Design review of a nanobody against a Streptomyces DUF3168 protein

The nanobody covers a patch of beta strands and neighbouring loops on a DUF3168 domain-containing protein from Streptomyces, along with a little of the helix near its N terminus. Every structure and every effect on binding described here is a computed prediction, not a measurement.

Target sequence: MSRITDAMEHLADRIRAGVDRPVTTDPRNVVAPCVLVPPPMLTPGGVACGGHKYRWRILVVGTPGARAELDPLGRLLDDVLEVLEDEGPGWTLAELVAFEPYDAGATEPSMAYQVEIEEYAP

Starting nanobody: QVQLQESGGGLVQAGGSLRLSCAASGSIIDADQVGWYRQAPGKEREFVAAILSGGPRVYADSVKGRFTISRDNAKNTVYLQMNSLKPEDTAVYYCAVSFLGSRYADYWGQGTQVTVSS

Predicted complex (target, then binder):
Amino acid sequence: MSRITDAMEHLADRIRAGVDRPVTTDPRNVVAPCVLVPPPMLTPGGVACGGHKYRWRILVVGTPGARAELDPLGRLLDDVLEVLEDEGPGWTLAELVAFEPYDAGATEPSMAYQVEIEEYAP
Amino acid sequence: QVQLQESGGGLVQAGGSLRLSCAASGSIIDADQVGWYRQAPGKEREFVAAILSGGPRVYADSVKGRFTISRDNAKNTVYLQMNSLKPEDTAVYYCAVSFLGSRYADYWGQGTQVTVSS
């Protein structure tokens, strides 16, 4: 697997150990509520020679539909943030976003939190 | 290998619309993420919208319902349709594309200015 794919699975596995909802790296298989770990953005640089800075935007996706409530989403978010704080690599921003699934015509949009993470890797 | 060029920016009245285009010099059909970001003077660059691999779309809450991201793989172009524009949408808008595989690269455009007058 590529460096990026390994990193995605490693982050997903870490989060999966601390939450009671599915964690996926496959945006076509989002079954909300869940956590989605998309590919990161990379820039050169880091603490080691030849290192890289990873910028993640993971998604904590809430229940779709008109009766979706913020509090259950907030509790899932709290669990995710706690994992990132306790096990690493931390987080830099969590903001409410609108998530439109792959098959938007068949599935209603969800509230979600986009959690930004900056991580340095060799 | 991939160069991105934004176009479609300009001056528009509040309530108006603009359509931004991001033309790529190389194929982006296999891109894992394509997106739009913006930066207002004196502020940090902020997320606007993205299309993820597999098709889901994500929008900043501040643009939900007003902006639509799309792409045309045949034209190798990413679009941002911007409706109901507000003065706070004034910024330089940047297109970004990310790839996995043998290249780990983010490609960014030069940016296009959008100015919304009140």

Numbering is sequential along each chain, not by an antibody scheme. Mutations are always in the binder, and each variant is built on and compared with the baseline, the best design so far.

G54W+P56Y changes two CDR2 residues: G54 grazes target P27, R28 and Y102, while P56 rests against target P27 and F99. We'd expect this variant to bind far more weakly than the starting design, which remains the baseline. No reliable bound arrangement emerges. Two aromatic rings may crowd the turn, or its shape may depend on the glycine and proline.

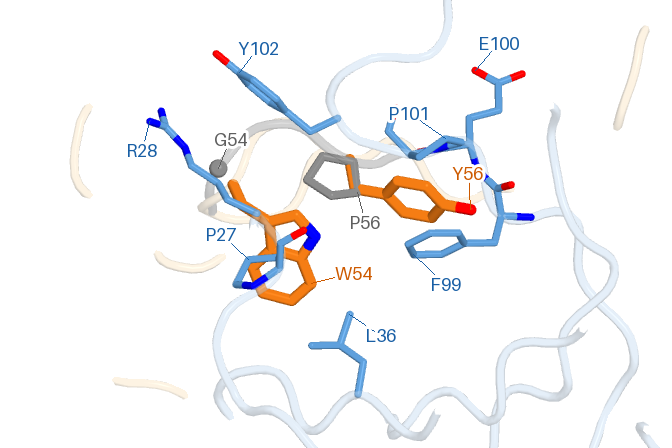
G54W+P56Y is laid onto the baseline pose near target P27, R28, F99 and Y102, with old side chains gray, new ones orange and target residues blue. Each close-up shows one of several predicted models, with close polar atoms joined by dashes; the discussion ignores those that don't recur across predictions.

G54L+G101L replaces the same lightly contacting glycine and one in CDR3 that has no lasting target contact. Predicted affinity declines sharply, and the binder cannot be placed with confidence. Glycine allows backbone angles that leucine disfavors, so either loop could be distorted.

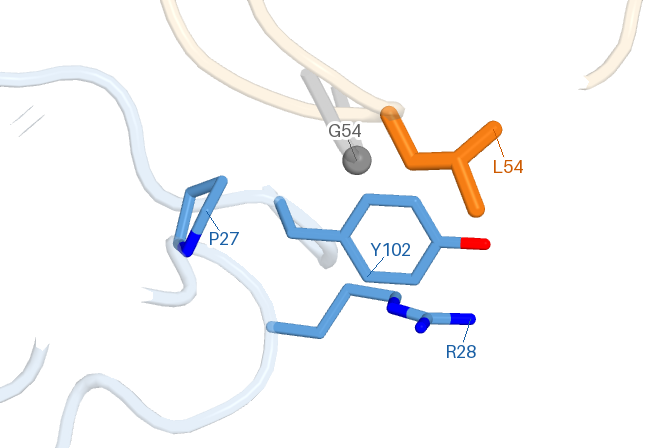
G54L is shown beside target P27, R28 and Y102.

G55I+G101K alters G55, which brushes target Y102, together with the noncontacting G101. Our calculations indicate that the pair strongly disfavors complex formation. There is no dependable pose to inspect, but a beta-branched isoleucine may fit the CDR2 turn poorly, and losing G101 could also contribute.

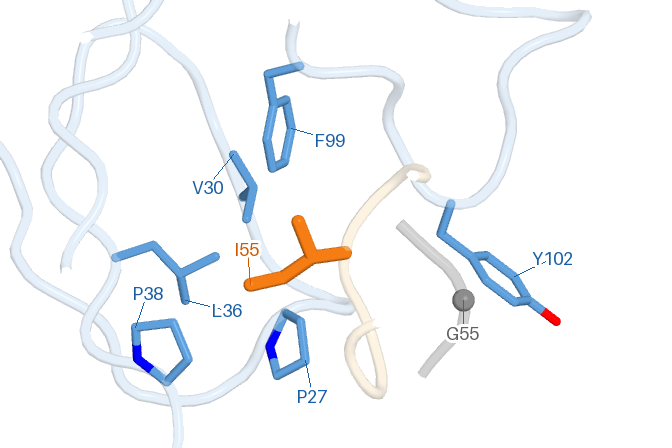
G55I is overlaid on the baseline pose near target P27, F99 and Y102.

I29A+Q33T shortens two CDR1 side chains. I29 has no consistent partner on the target, and Q33 only just reaches target P39. We'd expect stronger binding than the baseline's, and both mutations are carried forward. Neither new residue holds a contact with the target, so the contacts do not explain the gain.

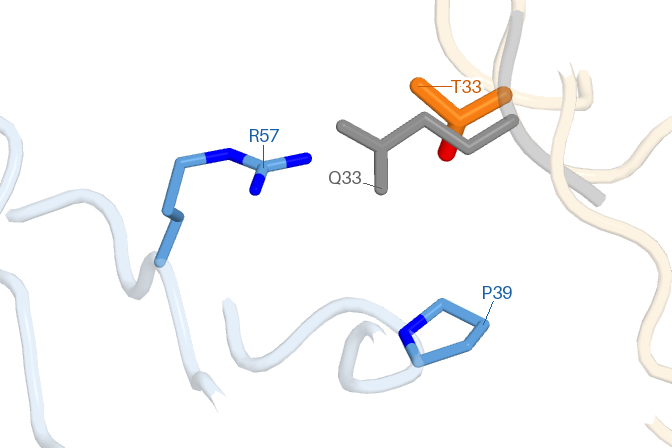
Q33T is shown with target P39 and R57.

Y59L+D106I changes two hydrogen-bonding residues. Binder Y59 pairs backbone to backbone with target A98 and lies against target E100, while D106 touches target M41 and bonds to the backbone of target L42. Modelled affinity drops steeply, leaving no trustworthy pose. Leucine could keep a backbone bond but lacks tyrosine's broad ring, and isoleucine's side chain cannot hydrogen bond; either loss may matter.

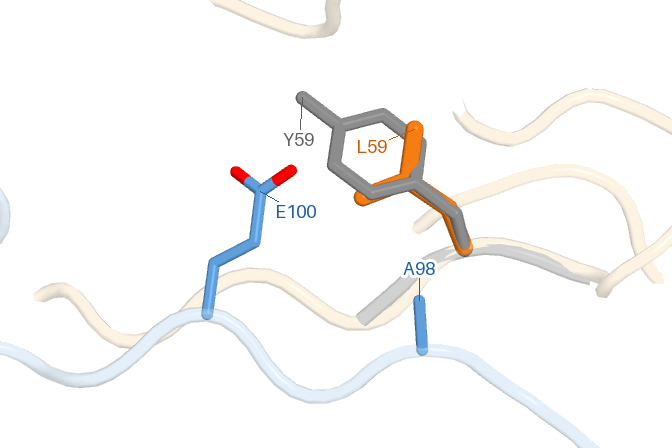
Y59L is shown next to target A98 and E100.

In R57Y+Y104K, the outgoing arginine makes a backbone hydrogen bond and a salt bridge with target E100, and the outgoing tyrosine leans on target I4 and L42. The calculations weigh heavily against this complex and settle on no clear geometry. Plausible costs are the lost charge pair and a lysine placed beside hydrophobic side chains.

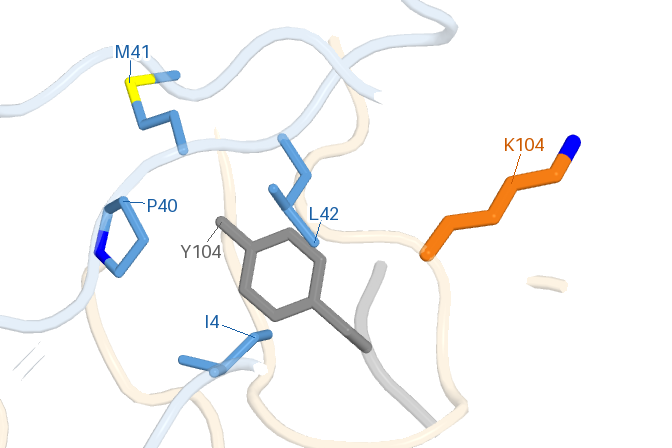
Y104K is shown among target I4, P40, M41 and L42.

D32S+D106N removes two negative charges, one at D32, which contacts target P39, and one at D106, the partner of target M41 and L42. We'd expect much weaker binding than the baseline's. The bound position is uncertain. Asparagine may accept the hydrogen bond from target L42 less well than aspartate, though the smaller serine could equally be responsible.

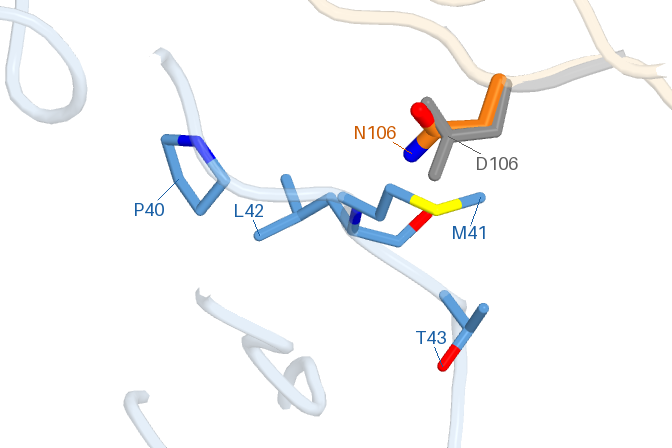
D106N is superimposed on the baseline pose beside target P40, M41, L42 and T43.

R57L+S98F replaces the arginine paired with target E100 and a CDR3 serine that skims target M41. Computed affinity falls a long way, with no convincing placement of the binder. Leucine cannot form the salt bridge, and phenylalanine may be too large for the space beside the methionine.

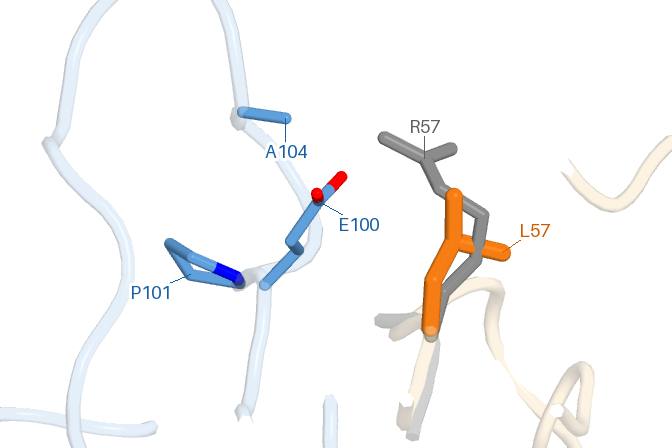
R57L is shown with target E100, P101 and A104.

L52E+G55A changes L52, which sits against target P27, and G55, at the edge of target Y102. Our calculations indicate that complex formation is greatly disfavored, and they yield no reliable pose. Burying a carboxylate against a nonpolar patch is probably costly, although even alanine might strain the turn at position 55.

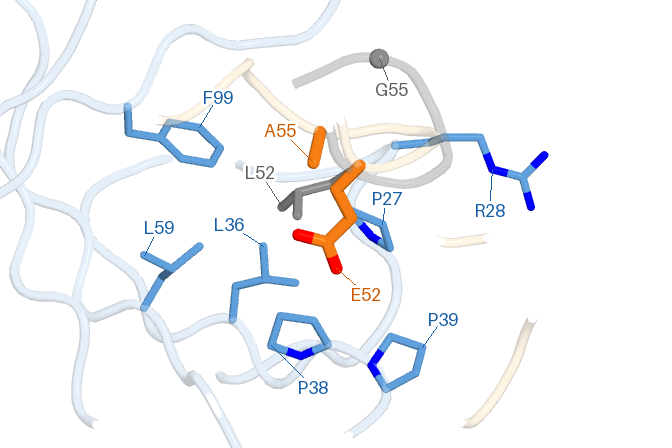
L52E+G55A is laid onto the baseline pose near target P27, L36, P38, L59 and F99.

S98I+L100V adjusts CDR3, where S98 makes marginal contact with target M41 and L100 lies on target I4 and P39. We'd expect tighter binding, and this variant becomes the baseline. Binder I98 now packs against target M41, and V100 keeps both of the leucine's partners. Binder Y37 also gains contact with M41, and binder S53 with target P27, while D106 loses its packing and hydrogen bond. Better hydrophobic cover for the methionine may outweigh that loss, though neither mutation is tested alone.

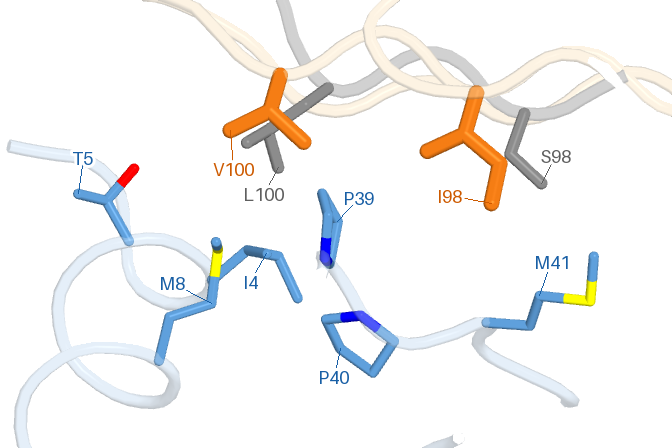
S98I+L100V is shown against target I4, P39 and M41.

Y59W+A96Q enlarges binder Y59, the partner of target A98 and E100, and binder A96, which lightly meets target M41. Predicted affinity declines, so the baseline stands. W59 keeps the tyrosine's contacts and adds packing on target A98, binder R57 packs against target E100, and Q96 still only grazes M41. However, binder Y37, I98 and W108 all lose their packing on M41, which probably costs more than the additions return.

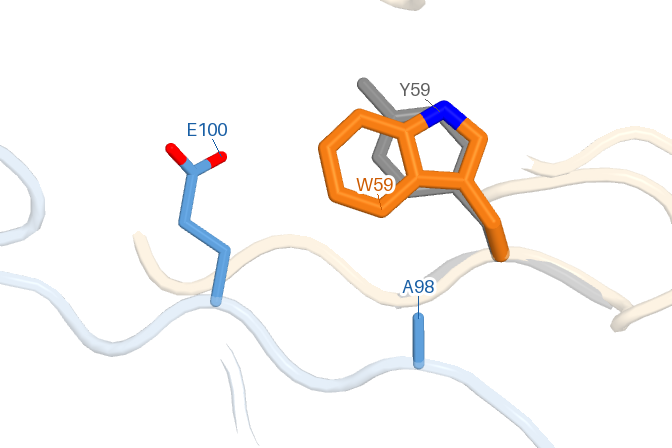
Y59W is shown beside target A98 and E100.

L52F+D106E changes the leucine on target P27 and the aspartate that now scarcely reaches target M41 and L42. Our calculations indicate that the pair favors complex formation, and both mutations join the baseline. F52 keeps P27 and extends to target L36, P38 and L59, while E106 restores packing on M41 and the bond to the L42 backbone. Binder S53 and P56 give up contacts with target P27 and P101, respectively. The ring seems to fill a hydrophobic hollow and the longer acid to span a gap, but their contributions cannot be separated.

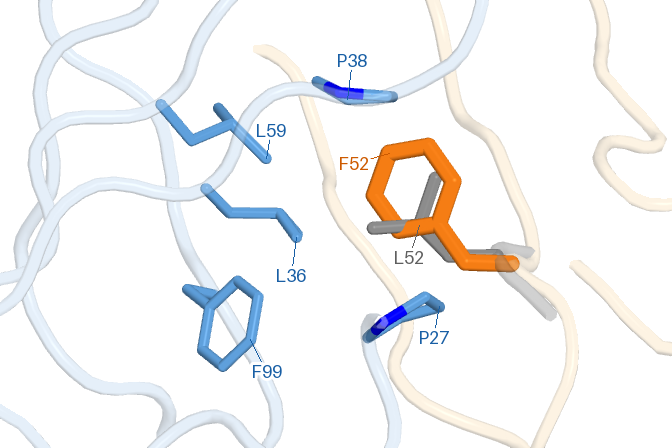
L52F is shown among target P27, L36, P38, L59 and F99.

V34L+A105S alters a CDR1 and a CDR3 residue, neither in regular contact with the target. We'd expect binding roughly on par with the baseline's, and the mutations are not kept. The replacements also stay clear of the target, which likely explains the lack of effect.

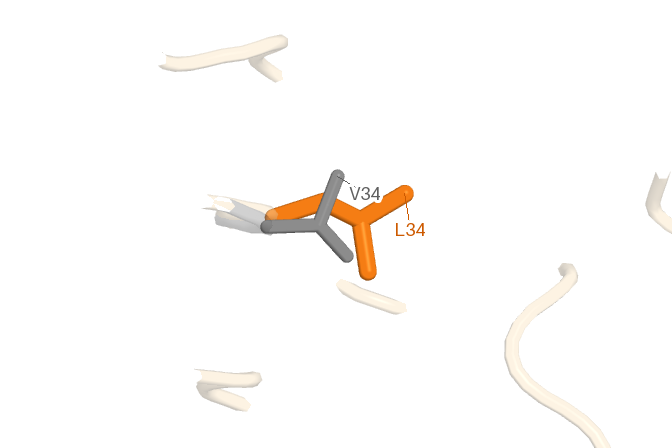
V34L is shown with no target residue near enough to draw.

V58I+E106D enlarges V58, which rests on target L59, V97 and F99, and shortens E106, which engages target M41 and L42. Modelled affinity declines steeply. I58 loses target V97, and D106 retains only faint contact with M41 and L42, although binder Y37 gains packing on target R57. The result fits a benefit from glutamate's reach, but earlier baselines tolerate aspartate, so the isoleucine may account for much of the drop.

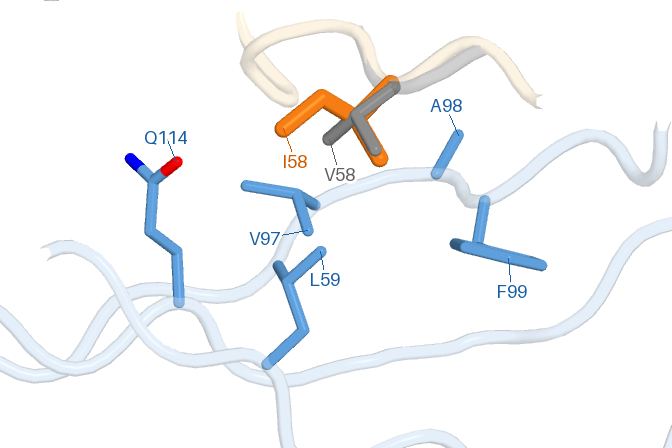
V58I is shown with target L59, V97, F99 and Q114.

R103G+A105S changes two CDR3 residues that have no persistent target contacts. The calculations indicate an approximately neutral effect on complex formation, and the baseline is unchanged. G103 and S105 form no stable contacts either, suggesting that these side chains contribute little to the interface.

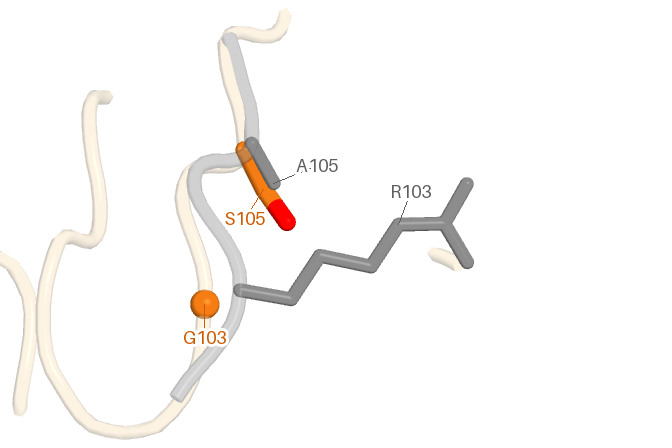
R103G+A105S is shown with no target residue within drawing distance.

R57T+S102R replaces binder R57, which in this baseline bonds to target E100 through its backbone, and S102, which brushes target S2. We'd expect far weaker binding, and no credible pose results. Threonine could in principle keep the backbone bond, so arginine's length or charge may still help near E100. Alternatively, the new arginine may crowd the target's N terminus.

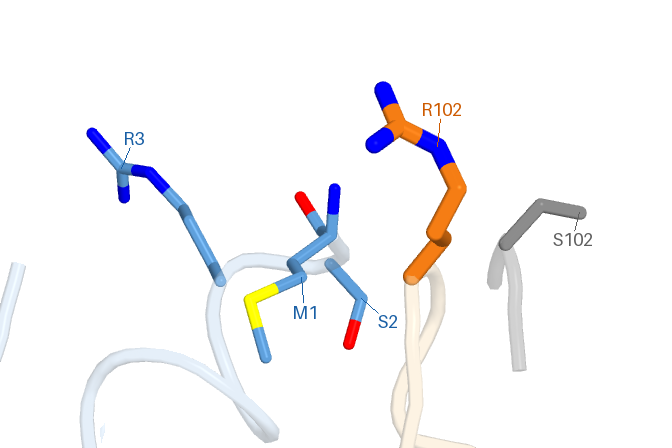
S102R is overlaid on the baseline pose near target M1, S2 and R3.

The best design overall is I29A+Q33T+L52F+S98I+L100V+D106E. It is predicted to bind far better than the starting nanobody, with moderate confidence in the modelled interface.

Final nanobody: QVQLQESGGGLVQAGGSLRLSCAASGSIADADTVGWYRQAPGKEREFVAAIFSGGPRVYADSVKGRFTISRDNAKNTVYLQMNSLKPEDTAVYYCAVIFVGSRYAEYWGQGTQVTVSS

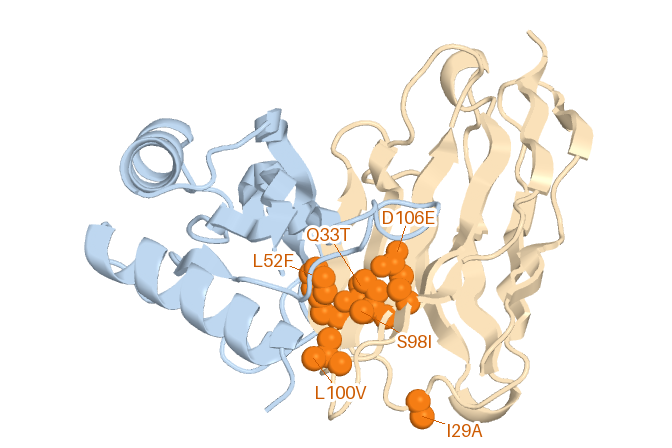
The final complex is shown with the target pale blue, the binder pale orange and the side chains that differ from the start as orange spheres.

On this target, the predictions favor a binder that pairs with the strand edge and covers the hydrophobic surface beside it. Binder R57 and Y59 supply backbone hydrogen bonds to target E100 and A98, with valine at 58 resting on target L59, V97 and F99. An aromatic ring at binder position 52 suits the patch of target P27, L36, P38 and L59, supported by proline at 56. Framework F47, D61 and K64 add contacts with target Q114, L96 and A98, respectively.

The predictions also favor enclosing target M41 with binder Y37, W108 and an aliphatic side chain at 98, plus an acid at 106 long enough to reach the backbone of target L42. A modest hydrophobic residue at binder position 100 and tyrosine at 104 cover target I4 and the loop from P39 to L42, while binder G101 bonds through its backbone to target S2.

They disfavor variants that replace binder G54, G55, R57 or G101, put a charge at 52, enlarge V58, remove the acid at 106 or loosen the packing around target M41. Because every variant carries two mutations, each of these single-position preferences remains an inference.